The binder covered a mostly helical surface of the flagellar protein FlgN from Pseudomonadota. One stretch of that surface mixed leucines and serines with several arginines, while a second offered a largely nonpolar face of isoleucine, methionine, valine and glycine. The binder was a helical miniprotein of 81 residues.

The target sequence: MPGLPILHRDLLAALDEIESLLAQPELDQLRLSRVRLYISRVNGERRNTVDALCLARERQAGGVIAQQFAALRQSNIDTSIEYTMHVGAWGLREIAEDWPAYCRASTALVRSLRQQIAIEQALLCMTPEGADPLALSDPRGYMGRQLPNQDIGAPHGHPPRPHLR

The starting binder sequence: MERTLRSLIEVVRDFIRRVFPNPDDLRFFKDLVEGDIDNLDDETLERIIDEAGEKLGISEAEVLEAIQAIFFIRELRSLLR

Backbone model:
């Protein structure tokens, strides 16, 4: 199982891909279906990894810090519910019947996923001793711009992203 | 919370019924994917697309939707306690 920074890199790249498809005036059914499946796989791995990390860190910490990891775990659950509701609403037929409505719904979901990733980067990918005090005081408003160095073209269990799918 | 989980179950169930109106097709795809879908590498995915497309006479996008429906069942299981 890839580590969380790799999952974040790969998911963000897939979100960039789906956004490029959503910007097109017409549905590219094959590319959309491939990127949606890839997102389902990577997002599932992200969710499970975040859940495990939050539980482990909650057990190691006490008080306010433990409560923060419990809150992050809840945010992960809420994002997963939003994702599940979106996928269930939008099969191939529904997408083809109303491409603009799908684009609006998918854009909103992508925004939620990017926000969740940013929070996870701020709270789980930094050492506890180096945690940003602003993230502790306003976790949902935190802007985590310090991404790991990218490793282009090597996602686990996924074809290279460039021109396929 | 209980209302939210019931809504999730209904959403997943309704999606599965739309994708697999014949339950034999759901069984076919479960067997074809074999085990944990997290171990599905690119070569295996392309084999599944070719086999299911040929056997069922459906498009690659429709095969991908069927595979996503199996992920959807696993997602629901993960969200249930």
């Amino acid at each position: 199982m890839p580590g969380l920074p790799i999952l974040h890199r790969d998911l963000l790249a897939a979100l960039d891909e789906i956004e490029s498809l959503l910007a097109q005036p017409e549905l590219d059914q094959l590319r959309l279906s491939r990127v949606r499946l890839y997102i389902s796989r990577v997002n599932g791995e992200r969710r499970n990894t975040v859940d495990a990390l939050c539980l482990a860190r909650e057990r190691q910490a006490g008080g306010v810090i433990a409560q923060q990891f419990a809150a992050l775990r809840q945010s992960n659950i809420d994002t997963s519910i939003e994702y599940t509701m979106h996928v269930g609403a939008w099969g191939l037929r529904e997408i083809a019947e109303d491409w603009p409505a799908y684009c609006r719904a998918s854009t909103a979901l992508v925004r939620s996923l990017r926000q969740q990733i940013a929070i996870e980067q701020a709270l789980l990918c930094m050492t506890p001793e180096g945690a940003d005090p602003l993230a502790l005081s306003d976790p949902r408003g935190y802007m985590g711009r310090q991404l790991p160095n990218q490793d282009i073209g090597a996602p686990h269990g996924h074809p290279p992203r460039p021109h396929l799918r | 919370m209980e209302r939210t989980l019931r809504s999730l179950i209904e959403v997943v169930r309704d999606f599965i019924r739309r994708v697999f109106p014949n339950p034999d097709d759901l069984r076919f795809f479960k067997d074809l994917v074999e085990g944990d879908i997290d171990n599905l590498d690119d070569e295996t995915l392309e084999r599944i697309i070719d086999e299911a497309g040929e056997k069922l006479g459906i498009s690659e996008a429709e095969v991908l939707e069927a595979i996503q429906a199996i992920f959807f069942i696993r997602e629901l299981r993960s969200l249930l306690r």

At the start, the binder's first helix lay along target residues I81, T84, M85 and G88. Its fourth helix reached across both stretches, and its third touched target R34 and L37. Each variant was made from the best design so far, called the baseline, and compared with it. All structures here were modeled, so every effect on binding is a prediction rather than a measurement.

## Variant 1: D41S

Binder D41 sat in a loop and had no lasting contact with the target. According to the prediction, the D41S variant bound no differently from the baseline.

The serine did not engage the target either, which probably explains why removing the negative charge mattered so little. The starting design remained the baseline.

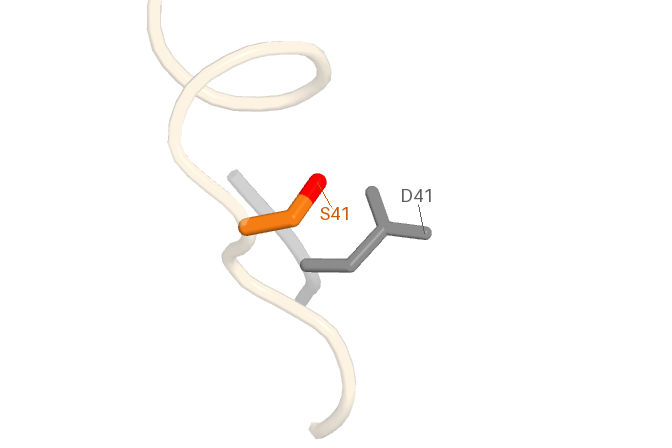
D41S, with the old side chain in gray and the new in orange, and the old binder laid onto the new pose; target residues, blue in the close-ups, are too distant to appear here. In every panel, a dashed line is a polar contact in that particular model; a bond that most other predictions lack is treated as absent in the text.

## Variant 2: Q68L/F71V

Both positions lay on the binder's fourth helix. Q68 hydrogen-bonded to target S40 and rested against V87, while F71 leaned on target L37 and R41. Predicted affinity increased following Q68L/F71V, and the pair became part of the baseline.

L68 kept the contact with V87 and added L37, placing a nonpolar side chain between nonpolar partners. The smaller V71 only grazed L37 and S40. Meanwhile, the binder's loop residue L40 settled against target R41 and hydrogen-bonded to it through its own backbone, and binder A61 lost touch with target L92. Removing the ring may have made room for the loop, but neither replacement was tested alone, so the credit belongs to the pair.

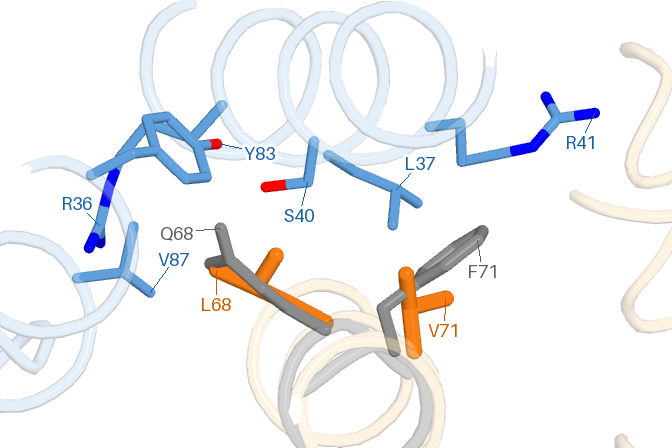
Q68L/F71V among target residues R36, L37, S40, R41, Y83 and V87.

## Variant 3: I67Y

I67, also on the binder's fourth helix, rested against target L37. With I67Y, predicted binding deteriorated sharply, and the isoleucine stayed.

The tyrosine still touched L37 but found no new partner, and the backbone hydrogen bond from binder L40 to target R41 disappeared. A long aromatic side chain may have fit poorly in a space suited to a compact, branched one, disturbing the loop as a result.

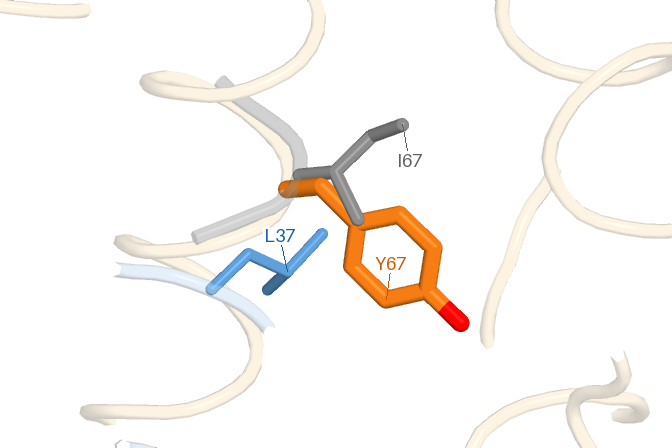
I67Y beside target L37.

## Variant 4: D42E/S78D

Binder D42, on the third helix, made no persistent contact with the target. S78, near the end of the fourth, hydrogen-bonded to target R47 and N48. When D42E/S78D was modeled, the stability of the complex was essentially unaffected, and neither replacement was kept.

E42 formed a salt bridge with target R34, and D78 formed one with R47 in place of the serine's hydrogen bonds. Salt bridges near the surface often yield little, because the charged groups give up favorable contact with water to form them. That may have been the case here.

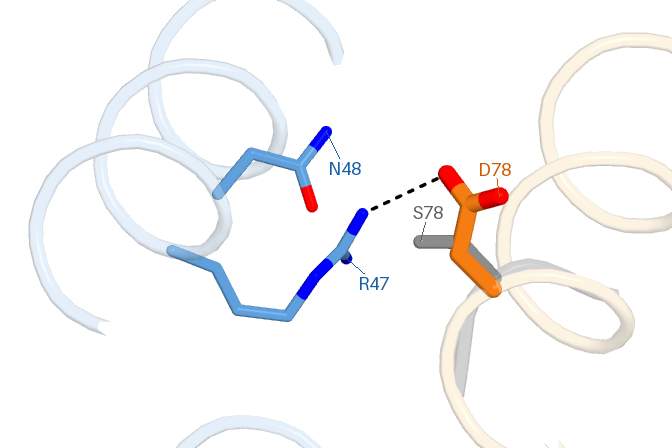
S78D with target residues R47 and N48.

## Variant 5: L64F

L64, on the binder's fourth helix, lay against target S33 and R34. The L64F variant was predicted to bind about as well as the baseline and was set aside.

The ring extended its reach to target L30 and L37, and the binder shifted its pose. Binder A61 gained target L30 and F72 gained Y83, but F72 left G88, L79 left S80, and the L40 backbone bond to R41 was lost. The gains and losses plausibly canceled. Since that same bond vanished here at no net cost, its loss may not fully explain the I67Y result.

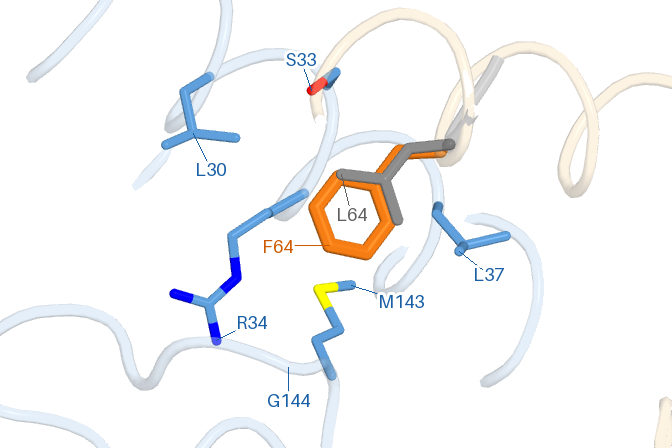
L64F near target L30, S33, R34 and L37, with the old binder laid onto the new pose.

## Variant 6: D42E

This replacement lengthened binder D42, which had no regular partner on the target, while preserving its charge. Computed affinity was maintained following D42E, and the baseline did not change.

This time the glutamate merely brushed H163 in the target's C-terminal tail. The salt bridge to R34 seen in variant 4 did not recur, suggesting that it was not a dependable interaction.

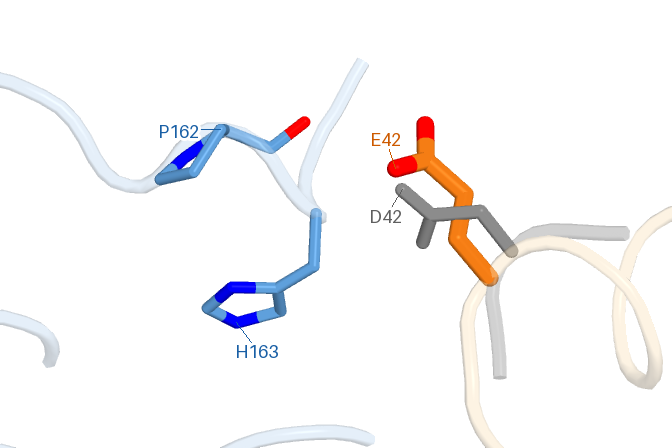
D42E near target P162 and H163.

## Variant 7: E75N

E75, on the binder's fourth helix, formed a salt bridge with target R47. With E75N, predicted binding improved over the baseline, and the asparagine was carried forward.

N75 hydrogen-bonded to the backbone of target S40, while its own backbone bonded to R47. Binder V71 also settled more firmly against S40, although L68 lost its contact with V87. A short, neutral amide can donate a hydrogen bond to a backbone carbonyl, which a charged glutamate cannot. That ability, together with a closer fit, seems to have been worth more than the salt bridge.

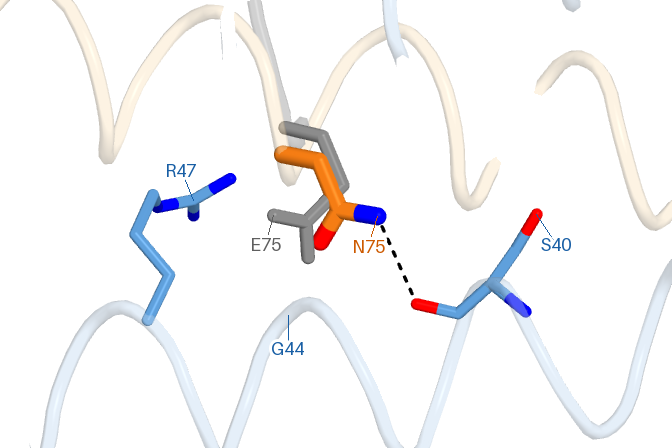
E75N with target residues S40, G44 and R47.

## Variant 8: G35P/F72M

Binder G35 lay in a loop without a consistent target contact. F72, on the fourth helix, covered target T84, V87 and G88. When G35P/F72M was modeled, the complex was stabilized, so both replacements joined the baseline.

P35 likewise stayed clear of the target. M72 touched only V87, and binder L68 regained its own contact with that residue. The flexible methionine may have let the helix seat better, or the proline may have stiffened its loop. The contacts alone do not explain the gain, and no variant separated the two replacements.

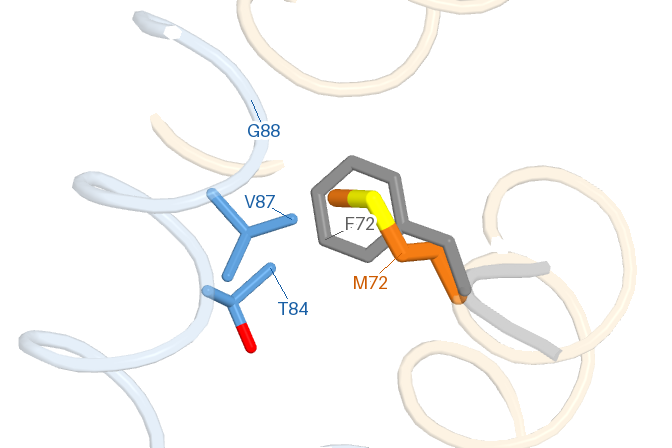
F72M facing target T84, V87 and G88.

## Variant 9: A61E

A61, early in the binder's fourth helix, touched target Q29. According to the prediction, the A61E variant bound much like the baseline, so the alanine was retained.

The longer glutamate reached target L30 and L92 as well as Q29, but formed no salt bridge. Any benefit from the added contact may have been offset by placing a charge beside leucines.

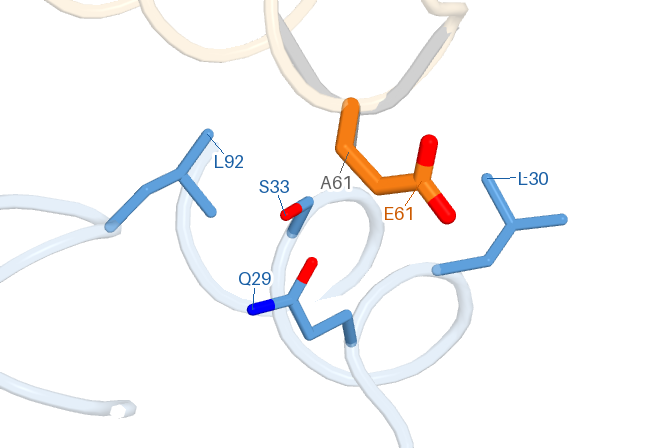
A61E near target Q29, L30, S33 and L92, with the old binder laid onto the new pose.

## Variant 10: D42E/I67Y

In the baseline, binder D42 still lacked a stable target partner, and I67 still rested on target L37. Predicted affinity decreased following D42E/I67Y, and the pair was dropped.

E42 skimmed target H163 and R165, and Y67 touched L37. The binder's L40 again lost its backbone bond to target R41, while binder D38 came close to the similarly charged target E45. Because D42E alone had been neutral and I67Y alone very damaging, both on an earlier baseline, the tyrosine was the likely cause.

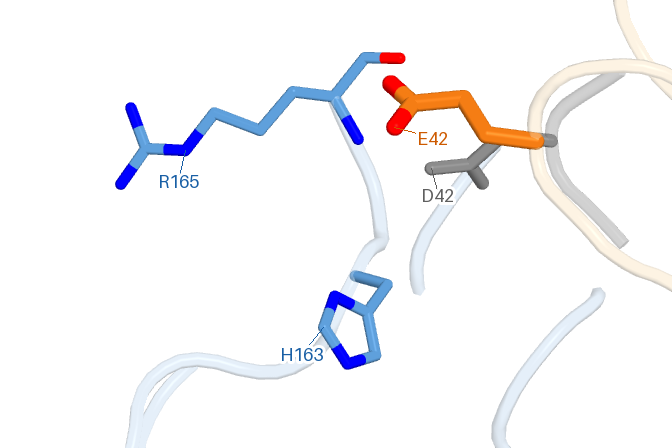
D42E near target H163 and R165.

## Variant 11: L8F/R18E

These positions lay on the binder's first helix. L8 nestled against target I81, T84 and M85, while R18 hydrogen-bonded to the backbone of target G88 and formed a salt bridge with E94. With L8F/R18E, modeled binding deteriorated, and the baseline stood.

F8 touched M85 and G88 but no longer I81 or T84. Binder T4 also lost I81, and V11 lost M85 and G88. E18 gave up the arginine's interactions and paired with target R93, while binder E65 paired with target R36. The new salt bridges apparently could not compensate. The bulky ring may have displaced the helix, or the charge reversal may have removed an anchor; this variant could not distinguish the two.

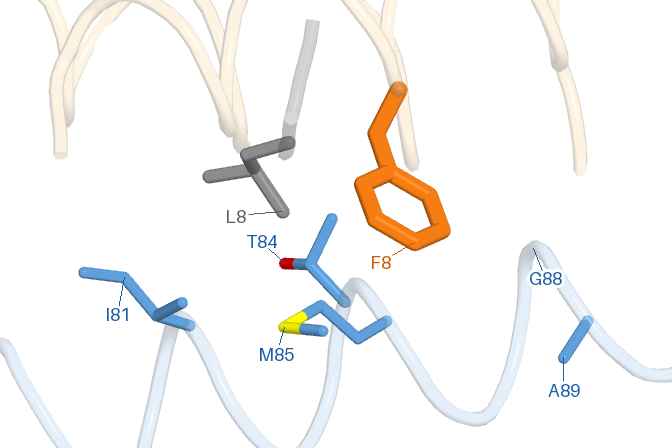
L8F among target I81, T84, M85, G88 and A89.

## Variant 12: D41S

The loop replacement from variant 1 returned on the current baseline, where binder D41 still did not engage the target. When D41S was modeled, the complex was about as stable as before, and the replacement was not adopted.

S41 again found no partner, consistent with a position outside the interface.

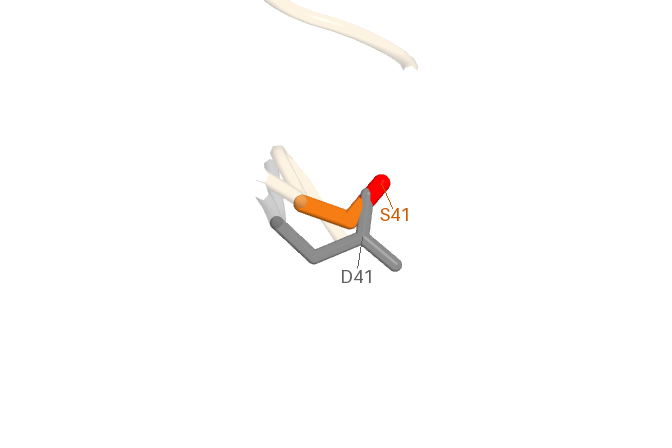
D41S, with no target residue near enough to be drawn.

## Variant 13: D41S/L79M

Here the replacement at binder D41, which stood apart from the target, was combined with one at L79, which lay against target R47 and S80 at the end of the fourth helix. The D41S/L79M variant was predicted to bind no differently from the baseline and was not kept.

S41 remained uninvolved, while M79 preserved the leucine's contacts and added target I81. The two nonpolar side chains are similar in size and probably did much the same job.

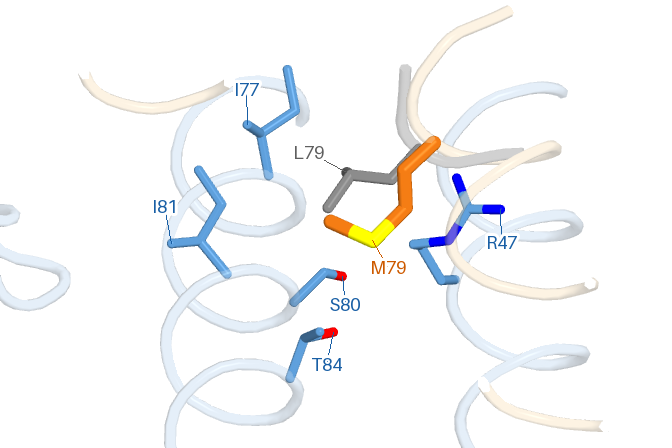
L79M with target R47, I77, S80, I81 and T84.

## Variant 14: V12F/D41S

V12, on the binder's first helix, only grazed target T84, and binder D41 had no partner on the target. Expected affinity was maintained following V12F/D41S, leaving the baseline in place.

F12 spread over target T84, V87 and G88, while S41 stayed out of contact. Binder M1 gained target I81 and A61 gained L92, but T4 and L8 lost I81, and V11 lost M85. Binder R18 also approached the positively charged target R93. The ring appears to have traded new contacts for existing ones along the helix.

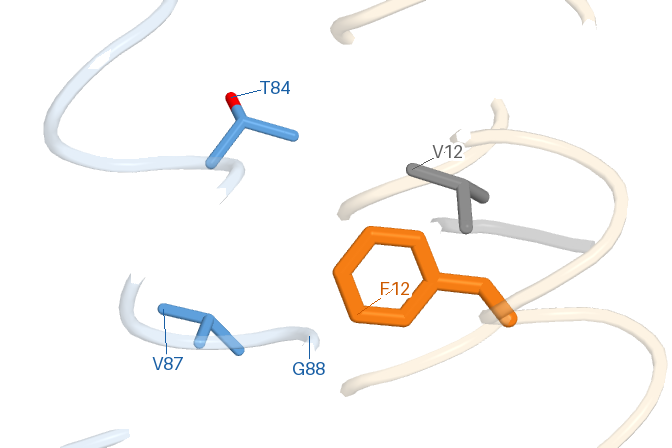
V12F against target T84, V87 and G88.

## Variant 15: L79M

Binder L79, the neighbor of target R47 and S80, was now replaced on its own. With L79M, predicted binding held steady, and the leucine stayed.

As in variant 13, the methionine touched R47, S80 and I81. The repeat suggested that reaching I81 from this end of the helix added little.

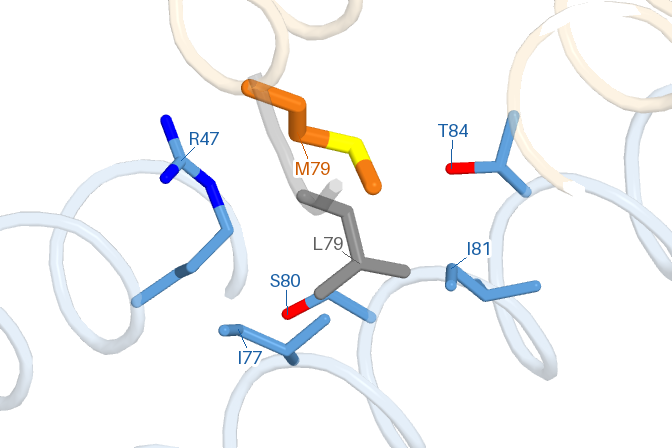
L79M alongside target R47, I77, S80, I81 and T84.

## Variant 16: L64Y

Binder L64 still sat against target S33 and R34. When L64Y was modeled, the stability of the complex was largely unaffected, and the baseline was unchanged.

Y64 added target L30, binder D42 formed a salt bridge with R34, and L68 reached R36. However, binder E46 and E60 lost their salt bridges to R34, and L45 left L37. As with phenylalanine, a ring at this position seemed to redistribute contacts without a net benefit.

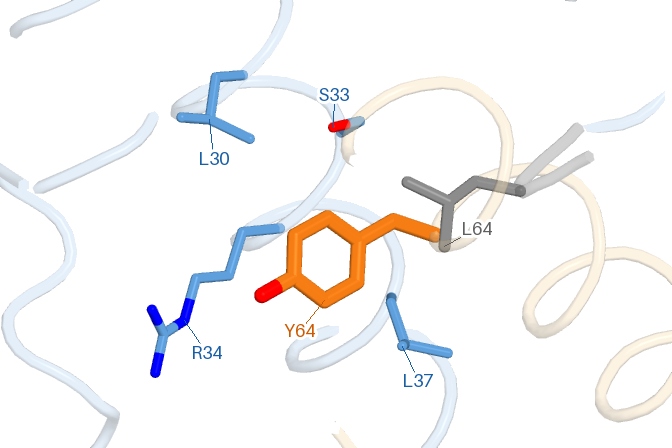
L64Y with target L30, S33, R34 and L37.

## The final design

The best design was variant 8, carrying G35P/Q68L/F71V/F72M/E75N. It was predicted to bind far better than the starting design, and its interface was modeled with confidence.

Its sequence: MERTLRSLIEVVRDFIRRVFPNPDDLRFFKDLVEPDIDNLDDETLERIIDEAGEKLGISEAEVLEAILAIVMIRNLRSLLR

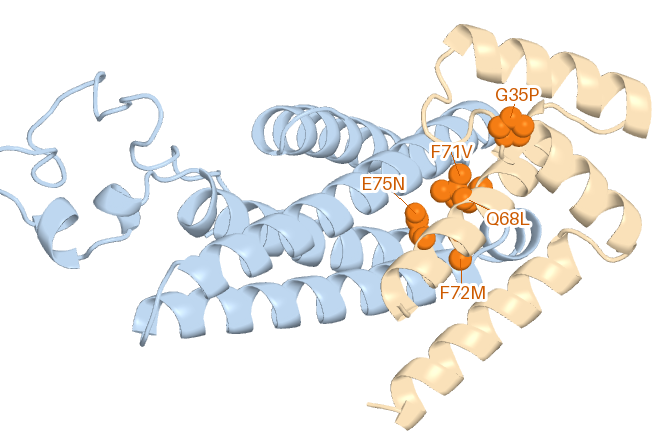
The whole final complex, with the target in pale blue, the binder in pale orange and the side chains that differ from the start as orange spheres.

## What this target wants from a binder

The predictions favored moderately sized, nonpolar side chains in the middle of the binder's fourth helix. I67, L68 and V71 gathered around target L37, while L68 and M72 met V87. Alongside them, binder loop residue L40 held target R41. Of these positions, 68 and 71 changed together and 72 changed with the loop proline, so their individual contributions remained uncertain.

Toward the end of that helix, the models preferred a neutral asparagine at position 75, bonded to the backbone of target S40, over a glutamate paired with R47. S78 supplied hydrogen bonds to R47 and N48, and position 79 accepted leucine or methionine. At the other end, binder E60 and the third helix's E46 paired with target R34, and E65 bonded to the backbone of L92.

On the first helix, the predictions favored keeping L8 and R18. Binder T4, L8, V11 and F15 covered the target face from I81 to G91, with R18 reaching G88 and E94.

The clearest things to avoid were tyrosine at position 67 and the L8F/R18E combination. Aromatic rings at 12 or 64, the acidic replacements at 42, 61 and 78, and serine at 41 brought no predicted gain in the variants that carried them. Overall, the models favored a close fit and well-placed hydrogen bonds over added bulk or extra salt bridges.